The starting design is a helical minibinder of 93 residues that rests its first and fourth helices against a HEAT repeat domain-containing protein from Oscillatoriales. All structures and binding outcomes described here are computational estimates, and none has been measured.

Target sequence: MDKVDYYRETNIKDQGTYIENQYNAAEQKTLAEAANEIQQLLEQLSQTYPTDTITGQMTVATEVIKEVENNLPLADRILSALRAGGTNALKQTLNHPAATFVLSALEDWQKSKEQK

Starting design: SSLAELLREAFEEFLEILEDLPEHISGEFEEMEEVFERFLRDLRRDGERDLEEVERLLREVFRKLAKYFPGHPNMLEEFFEEVLEIVRAFLRQ

Co-folded model of the target and the binder:
Amino acid sequence: MDKVDYYRETNIKDQGTYIENQYNAAEQKTLAEAANEIQQLLEQLSQTYPTDTITGQMTVATEVIKEVENNLPLADRILSALRAGGTNALKQTLNHPAATFVLSALEDWQKSKEQK
Amino acid sequence: SSLAELLREAFEEFLEILEDLPEHISGEFEEMEEVFERFLRDLRRDGERDLEEVERLLREVFRKLAKYFPGHPNMLEEFFEEVLEIVRAFLRQ
């Protein structure tokens, strides 16, 4: 008796159907890498600064900008992520009280770099 | 009042934080402090105010402050929204 393998599908779509996505594979990787690096930075900075206050969240945001300006590979990845998905894509991935301030600061920083 | 003191501490630290940002127009922080201190004195002197009036005064203050931070419009707007949430929460108690 042959062993019968079953496909278990959670929806009607064939496994060969493309999953619709706003971002191509390179953009998805760029967004994921930037989000992960920002999240790690936020968690590290939370060891130093209180992040349950407005001023602590702002301080964390300024520290992120300083780090980005002193780390060219990080700056390039963040700029690429902002171009690919903007602050909305990064906001969906970040889980931190200071995330909104950090993303506001990064948007201002992006504009300063791309203004011609 | 305790609200006025909370807002004063937040504003003073806000100014110190923004001094460290690149591409800010540093200048007459003393003038900006005077604008904000007048607002706090009005809030403290009058006690409780209509939320709409406090919101209007706070928007006016932040509009005046915006000229000193032309490179940071999104950060300034986020700070204003967070300050406004503190005021709303305080007045709901």

On binder helix 1, Glu13, Phe14 and Ile17 cover a patch formed by the target's Thr55, Met58 and Thr62, while Asp20 makes a salt bridge with target Lys66. The following loop reaches target Thr62, Ile65, Glu69 and Ser112. Binder helix 4 begins with Pro73, Asn74 and Met75 gathered around target Asp108, then lays Glu78, Phe79, Glu82 and Ile86 along a largely nonpolar surface comprising target Ile54, Met58, Thr100 and Phe101. Each mutant is made from the working design, the best binder predicted up to that point.

## Aspartate at position 75

The p.Met75Asp mutant is a far poorer predicted binder than the starting design. Near the beginning of helix 4, Met75 rests against target Ala105 and hydrogen-bonds through its backbone to target Asp108. With aspartate, the model finds no reliable placement for the binder. A short, charged side chain is probably costly to bury here, particularly beside another carboxylate.

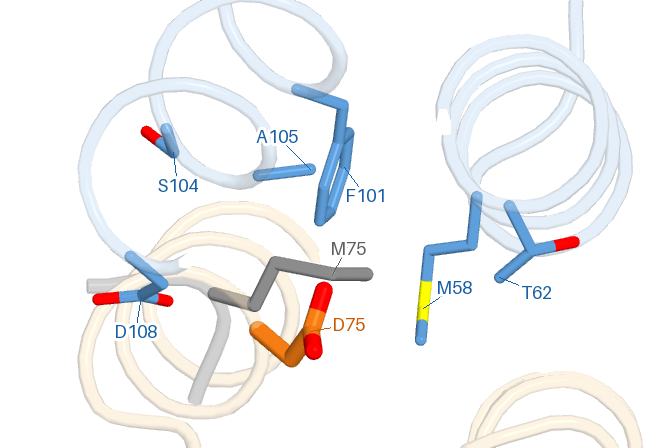
The p.Met75Asp substitution laid onto the earlier pose, with the old side chain gray, the new one orange, and target residues including Ala105 and Asp108 blue. Dashes in these pictures mark polar contacts in a single prediction; some don't hold up in repeat predictions, and the text doesn't count them.

## Asparagine at position 72

With p.His72Asn, the design is much less likely to bind, by the model. His72 lies in the loop before helix 4 and only grazes target Asp108, yet the mutant has no dependable docking arrangement. So slight a contact does not explain the loss, although the histidine may help shape the loop.

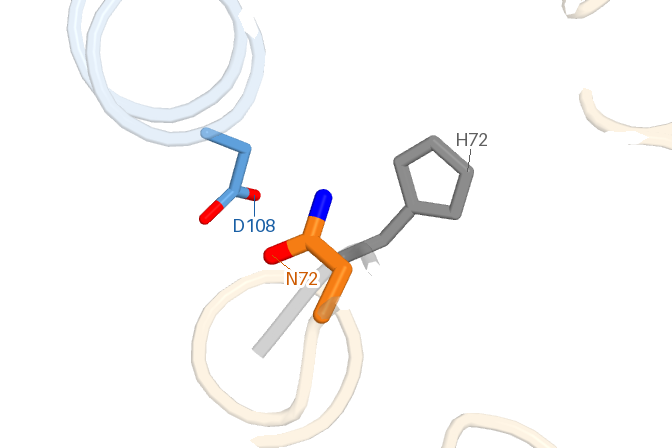
The p.His72Asn substitution overlaid on the earlier pose, beside target Asp108.

## Positions 14, 17, 82 and 83

Combining p.Phe14Lys+p.Ile17Val+p.Glu82His+p.Val83Ile gives a much poorer predicted binder. On helix 1, Phe14 and Ile17 both meet target Met58. On helix 4, Glu82 lies against target Ile54 and Phe101, with Val83 at the margin. The mutant cannot be placed with confidence. Bringing a charged lysine toward the target's methionine is a plausible cause, but the substitutions cannot be judged separately.

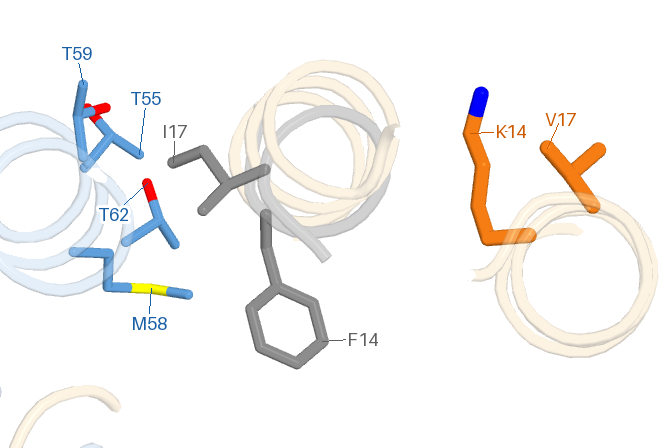
The p.Phe14Lys+p.Ile17Val substitutions on the earlier pose, with target Thr55, Met58, Thr59 and Thr62.

## Serine at position 17

By the model, p.Ile17Ser makes binding far less likely. From helix 1, Ile17 spans target Thr55, Met58 and Thr62, where threonine methyl groups and the methionine chain suit a branched hydrocarbon. Serine is small and polar and presumably leaves this patch uncovered. No convincing complex emerges, and the starting design remains the working design.

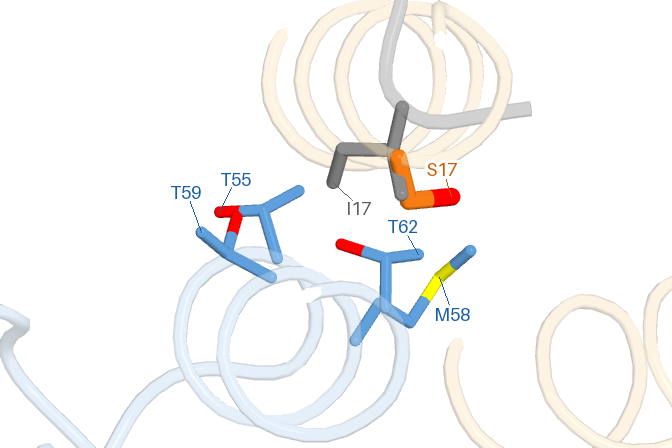
The p.Ile17Ser substitution superimposed on the earlier pose, facing target Thr55, Met58, Thr59 and Thr62.

## Leucine at position 61

The p.Val61Leu mutant is a better predicted binder and becomes the working design. Position 61 belongs to binder helix 3, and neither valine nor leucine maintains contact with the target, so direct contacts do not account for the gain. The larger side chain may fill the binder's interior more fully and support the helices that face the target.

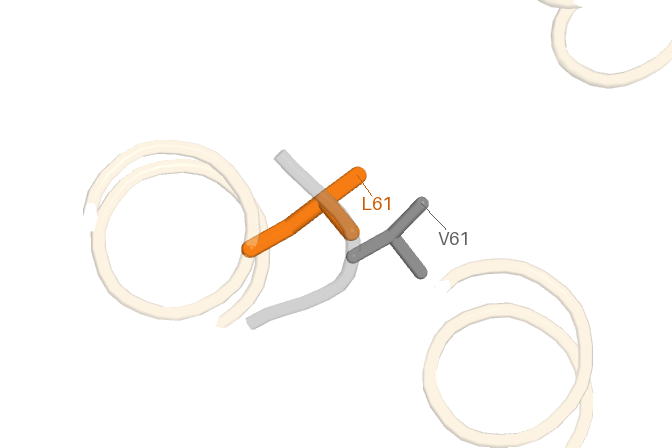
The p.Val61Leu substitution, with no target residue near enough to be drawn.

## Positions 13, 17, 79 and 82

A mutant carrying p.Glu13Tyr+p.Ile17Val+p.Phe79Trp+p.Glu82Asp is far less likely to bind, by the model. In the working design, Glu13 hydrogen-bonds to target Thr55, and Ile17 meets target Thr55 and Met58. Binder Phe79 sits among target Ile54, Met58 and Phe101, with binder Glu82 alongside. The mutant's position on the target is uncertain. Larger rings may crowd the interface while shorter side chains leave gaps, though no individual cause is isolated.

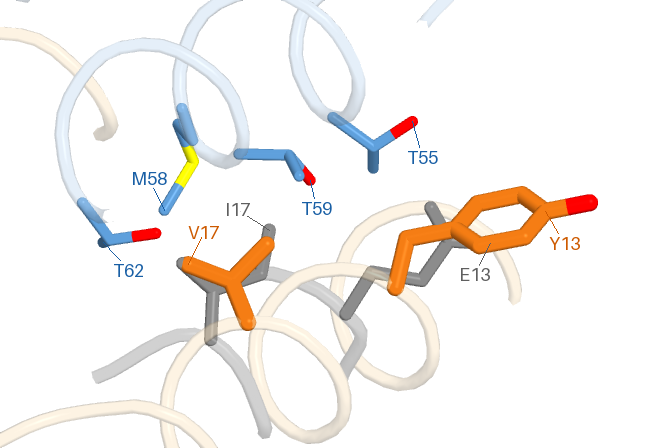
The p.Glu13Tyr+p.Ile17Val substitutions with target Thr55, Met58, Thr59 and Thr62.

## Aspartate at position 82

On its own, p.Glu82Asp leaves predicted binding about the same and is not retained. Glutamate reaches from helix 4 to target Ile54 and Phe101, whereas the shorter aspartate reaches only Ile54. Binder Met75 picks up contact with target Phe101, which may compensate. This substitution alone is therefore unlikely to explain the preceding mutant's decline.

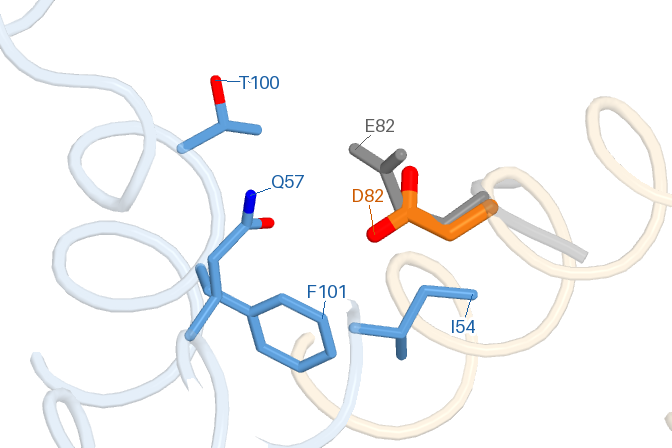
The p.Glu82Asp substitution near target Ile54, Gln57, Thr100 and Phe101.

## Asparagine at position 78

The p.Glu78Asn mutant is about as likely to bind as the working design, by the model, and is set aside. At this helix 4 position, both side chains hydrogen-bond to target Thr100 and lie against target Thr100 and Phe101. Because a neutral amide reproduces the contacts, the negative charge appears dispensable.

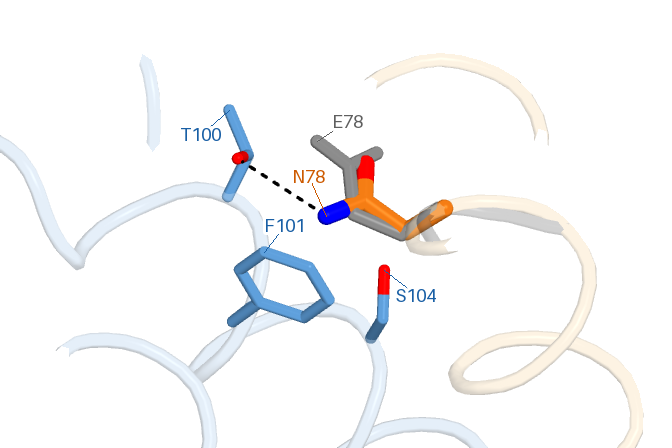
The p.Glu78Asn substitution beside target Thr100, Phe101 and Ser104.

## Methionine at position 17

Introducing p.Ile17Met yields a poorer predicted binder, so isoleucine stays. In the working design, Ile17 touches target Thr55 and Met58, while methionine keeps Met58 and exchanges Thr55 for Thr62. The penalty is milder than with serine, suggesting that nonpolar character supplies part of what this site needs and that isoleucine's compact, branched shape fits better than a flexible chain.

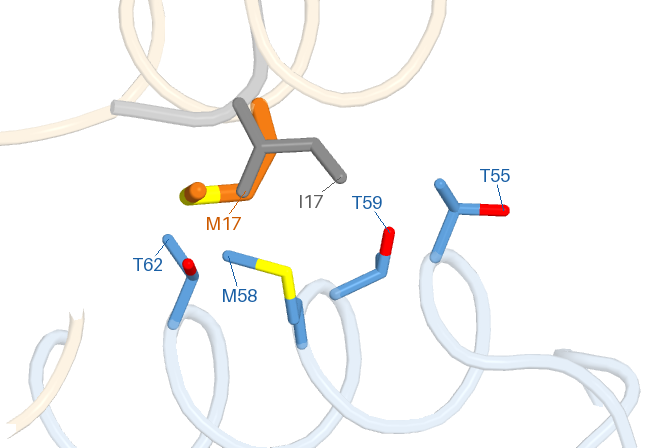
The p.Ile17Met substitution with target Thr55, Met58, Thr59 and Thr62.

## Leucine at position 75

With p.Met75Leu, the design is more likely to bind, by the model, and the substitution is carried forward. The backbone hydrogen bond to target Asp108 persists, but the side chain trades target Ala105 for Met58 and Phe101. Binder Leu18 also gains contact with target Met58. Leucine seems to engage a broader hydrophobic surface than methionine does, a reading consistent with the heavy penalty for aspartate here.

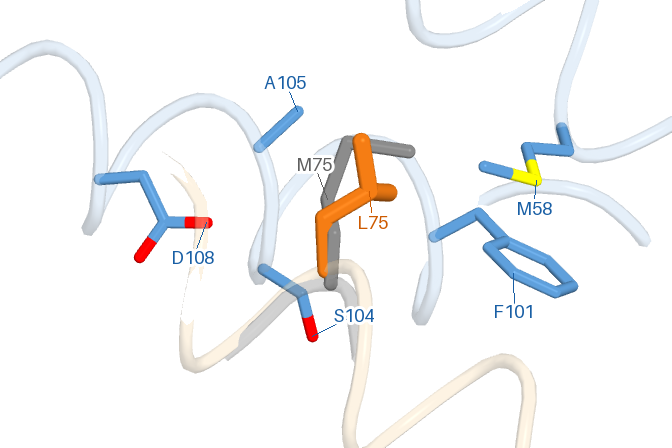
The p.Met75Leu substitution among target Met58, Phe101, Ser104, Ala105 and Asp108.

## Valine at position 78

Predicted binding is essentially unchanged by p.Glu78Val, and the working design keeps glutamate. Valine still rests against target Thr100 and Phe101 but cannot make the side-chain hydrogen bond to Thr100. Binder Asn74 also loses touch with target Glu107. Together with the asparagine mutant, this suggests that covering the surface matters more at position 78 than a particular polar interaction.

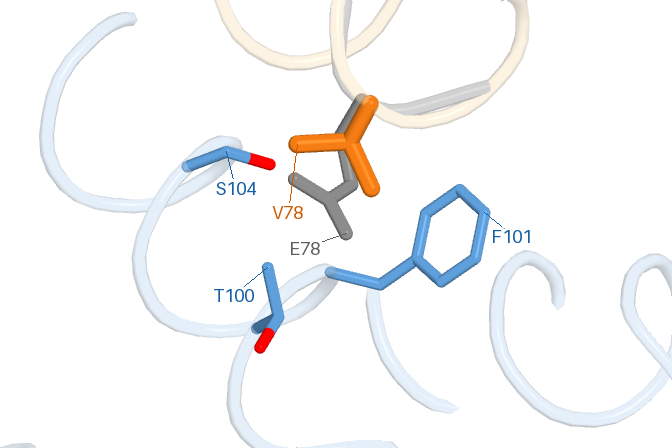
The p.Glu78Val substitution next to target Thr100, Phe101 and Ser104.

## Phenylalanine at position 86

The p.Ile86Phe substitution produces a better predicted binder and joins the working design. Late in helix 4, isoleucine lies against target Ile54, which phenylalanine only brushes, and binder Phe79 loses its contact with target Met58. These thinner contacts do not explain the improvement. The ring might instead benefit the binder's own packing.

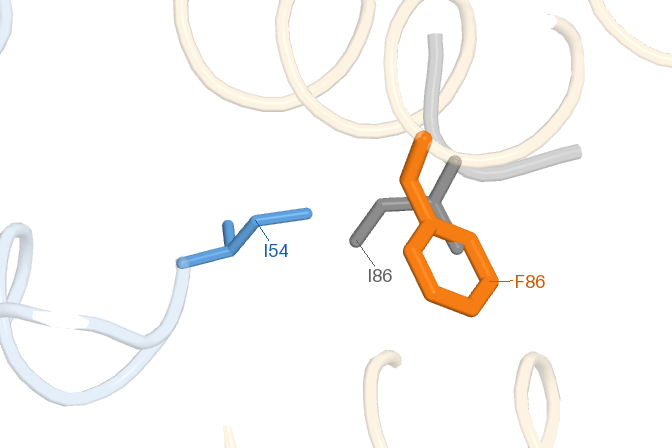
The p.Ile86Phe substitution near target Ile54.

## Positions 14, 20, 71 and 82

The combination p.Phe14Leu+p.Asp20Gly+p.Gly71Asn+p.Glu82Gln is more likely to bind, by the model, and is adopted in full. Leu14 preserves the nonpolar contact with target Met58, and Gln82 covers target Ile54 and Phe101 as glutamate does. Binder Asp20 has already lost its salt bridge and, like its replacement, merely skims target Lys66. Loop position 71 stays at the fringe of target Asp108.

Elsewhere, binder Phe79 regains target Met58, while binder Ile17 and Leu75 lose target Thr62 and Phe101, respectively. A neutral glutamine may suit its hydrophobic neighbours better than a carboxylate, but the gain can be assigned only to the whole set.

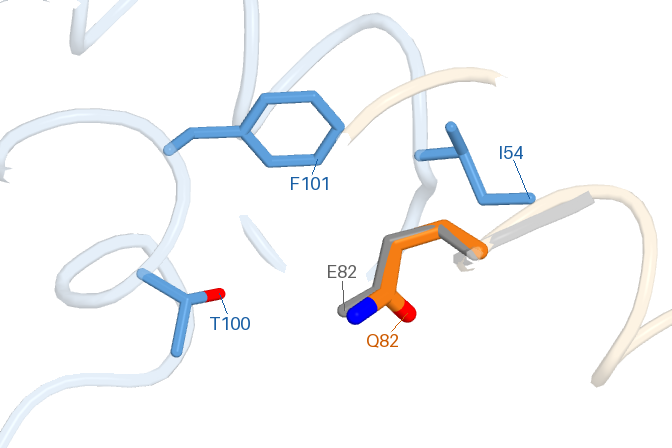
The p.Glu82Gln substitution with target Ile54, Thr100 and Phe101.

## Positions 13, 23, 75 and 83

The p.Glu13Gln+p.Glu23Pro+p.Leu75Thr+p.Val83Met mutant is a far poorer predicted binder. Before the change, Glu13 hydrogen-bonds to target Thr55, and Leu75 engages target Met58 and Asp108. Binder Glu23 has no persistent partner by this stage, and Val83 scarcely reaches target Ile54. Afterward, no trustworthy arrangement is found. A small, polar threonine at position 75 could weaken the hydrophobic centre, although the other substitutions may contribute.

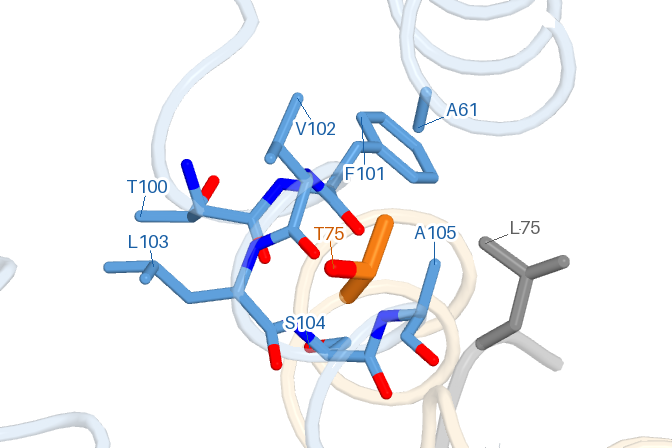
The p.Leu75Thr substitution laid onto the earlier pose, with target residues including Ala61, Phe101, Ser104 and Ala105.

## Positions 71, 75, 78 and 79

By the model, p.Asn71Asp+p.Leu75Phe+p.Glu78Leu+p.Phe79Thr leaves the design much less likely to bind. The replaced helix 4 residues together cover target Ile54, Met58, Thr100 and Phe101, and the mutant has no well-defined placement. Threonine removes the ring at binder position 79, phenylalanine may overfill position 75, and Asp71 brings a like charge near target Asp108. Any of these could be responsible.

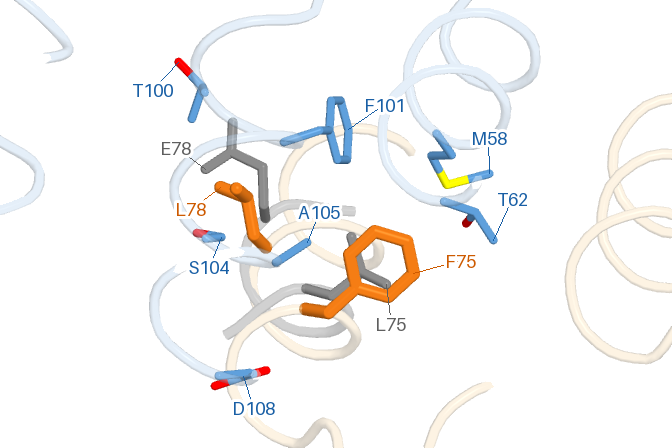
The p.Leu75Phe+p.Glu78Leu substitutions with target residues including Met58, Thr100, Phe101 and Asp108.

## Positions 23, 62, 78 and 91

With p.Glu23Pro+p.Phe62His+p.Glu78Val+p.Leu91Ile, the mutant is a comparable predicted binder and is not carried forward. Binder positions 23, 62 and 91 make no lasting target contact before or after. Val78 again covers target Thr100 and Phe101 without the hydrogen bond. Binder Asn74 again loses target Glu107, while binder Ile17 recovers target Thr62. Proline at position 23 thus appears tolerable, at least in this combination.

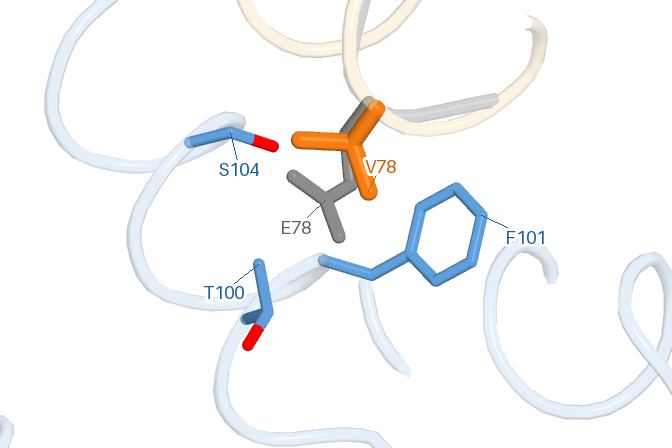
The p.Glu78Val substitution in the combined mutant, with target Thr100, Phe101 and Ser104.

## Lysine at position 12

The charge reversal p.Glu12Lys makes no appreciable difference to predicted binding, and the working design stands. Although position 12 adjoins the interface residues of binder helix 1, neither side chain consistently meets the target. It probably faces solvent, where either charge is acceptable.

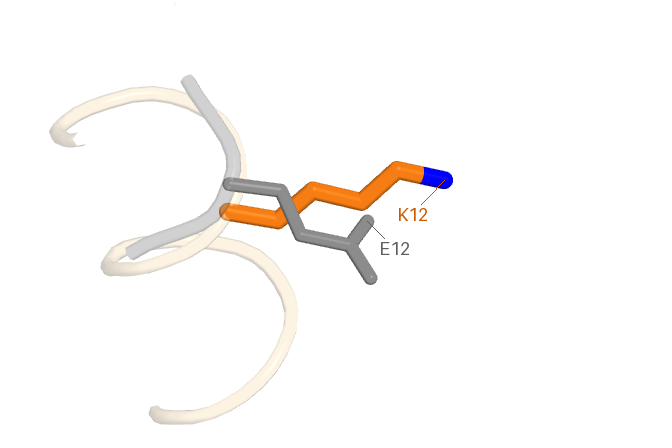
The p.Glu12Lys substitution, with no target residue close enough to appear.

## Histidine at position 18

The p.Leu18His mutant is a much poorer predicted binder and is discarded. Leu18, on helix 1, has only marginal contact with target Met58 in the working design, and histidine has no stable target contact. Its neighbours change partners: the hydrogen bond from Glu13 moves from target Thr55 to Thr59, binder Ile17 exchanges target Thr55 for Thr62, and binder Leu21 loses target Thr62. The pattern suggests that the polar ring disturbs the seating of helix 1 and shifts it along the target.

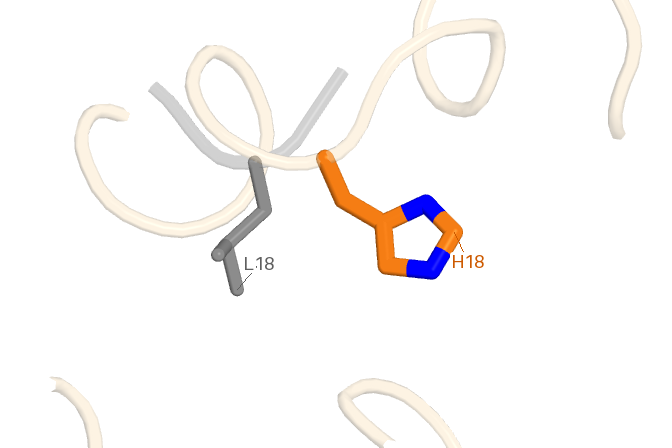
The p.Leu18His substitution with the old binder laid onto the new pose and no target residue close enough to be drawn.

## The resulting design and the target's preferences

The best design overall carries p.Phe14Leu+p.Asp20Gly+p.Val61Leu+p.Gly71Asn+p.Met75Leu+p.Glu82Gln+p.Ile86Phe. It is a far better predicted binder than the starting design, and its interface is modelled with confidence.

Final sequence: SSLAELLREAFEELLEILEGLPEHISGEFEEMEEVFERFLRDLRRDGERDLEEVERLLRELFRKLAKYFPNHPNLLEEFFEQVLEFVRAFLRQ

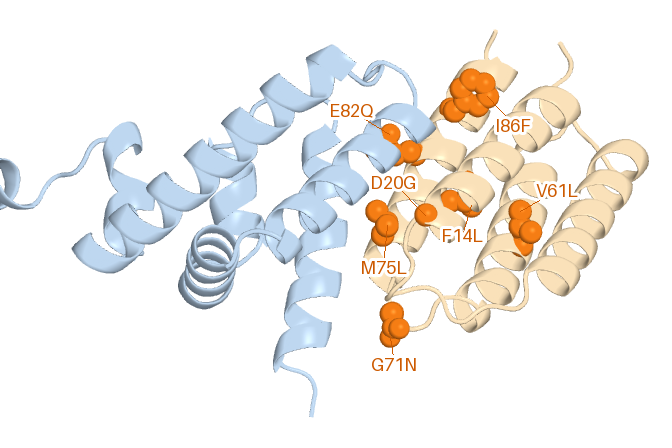
The whole final complex, with the target pale blue, the binder pale orange and the side chains that differ from the start as orange spheres.

The predictions favor a closely fitted hydrophobic surface over target Ile54, Met58 and Phe101. The binder supplies it through Leu14, Ile17, Leu75 and Phe79, with Leu21 extending to target Thr62. The clearest preferences are for branched aliphatic side chains, isoleucine at binder position 17 and leucine at 75. Polar contacts border this centre: binder Glu13 hydrogen-bonds to target Thr55, while binder Asn74 and the backbone at the start of helix 4 hold target Asp108. Binder position 78 accepts glutamate, asparagine or valine, and position 82 accommodates either acid or, in the combination tested, glutamine.

The predictions also favor Leu61 and Phe86 and the retention of Leu18 and His72, even though these binder residues touch the target little or not at all. They argue against small polar or charged side chains at binder positions 17 and 75 and, less certainly, against adding charge at 14 or replacing Phe79, changes seen only in combination.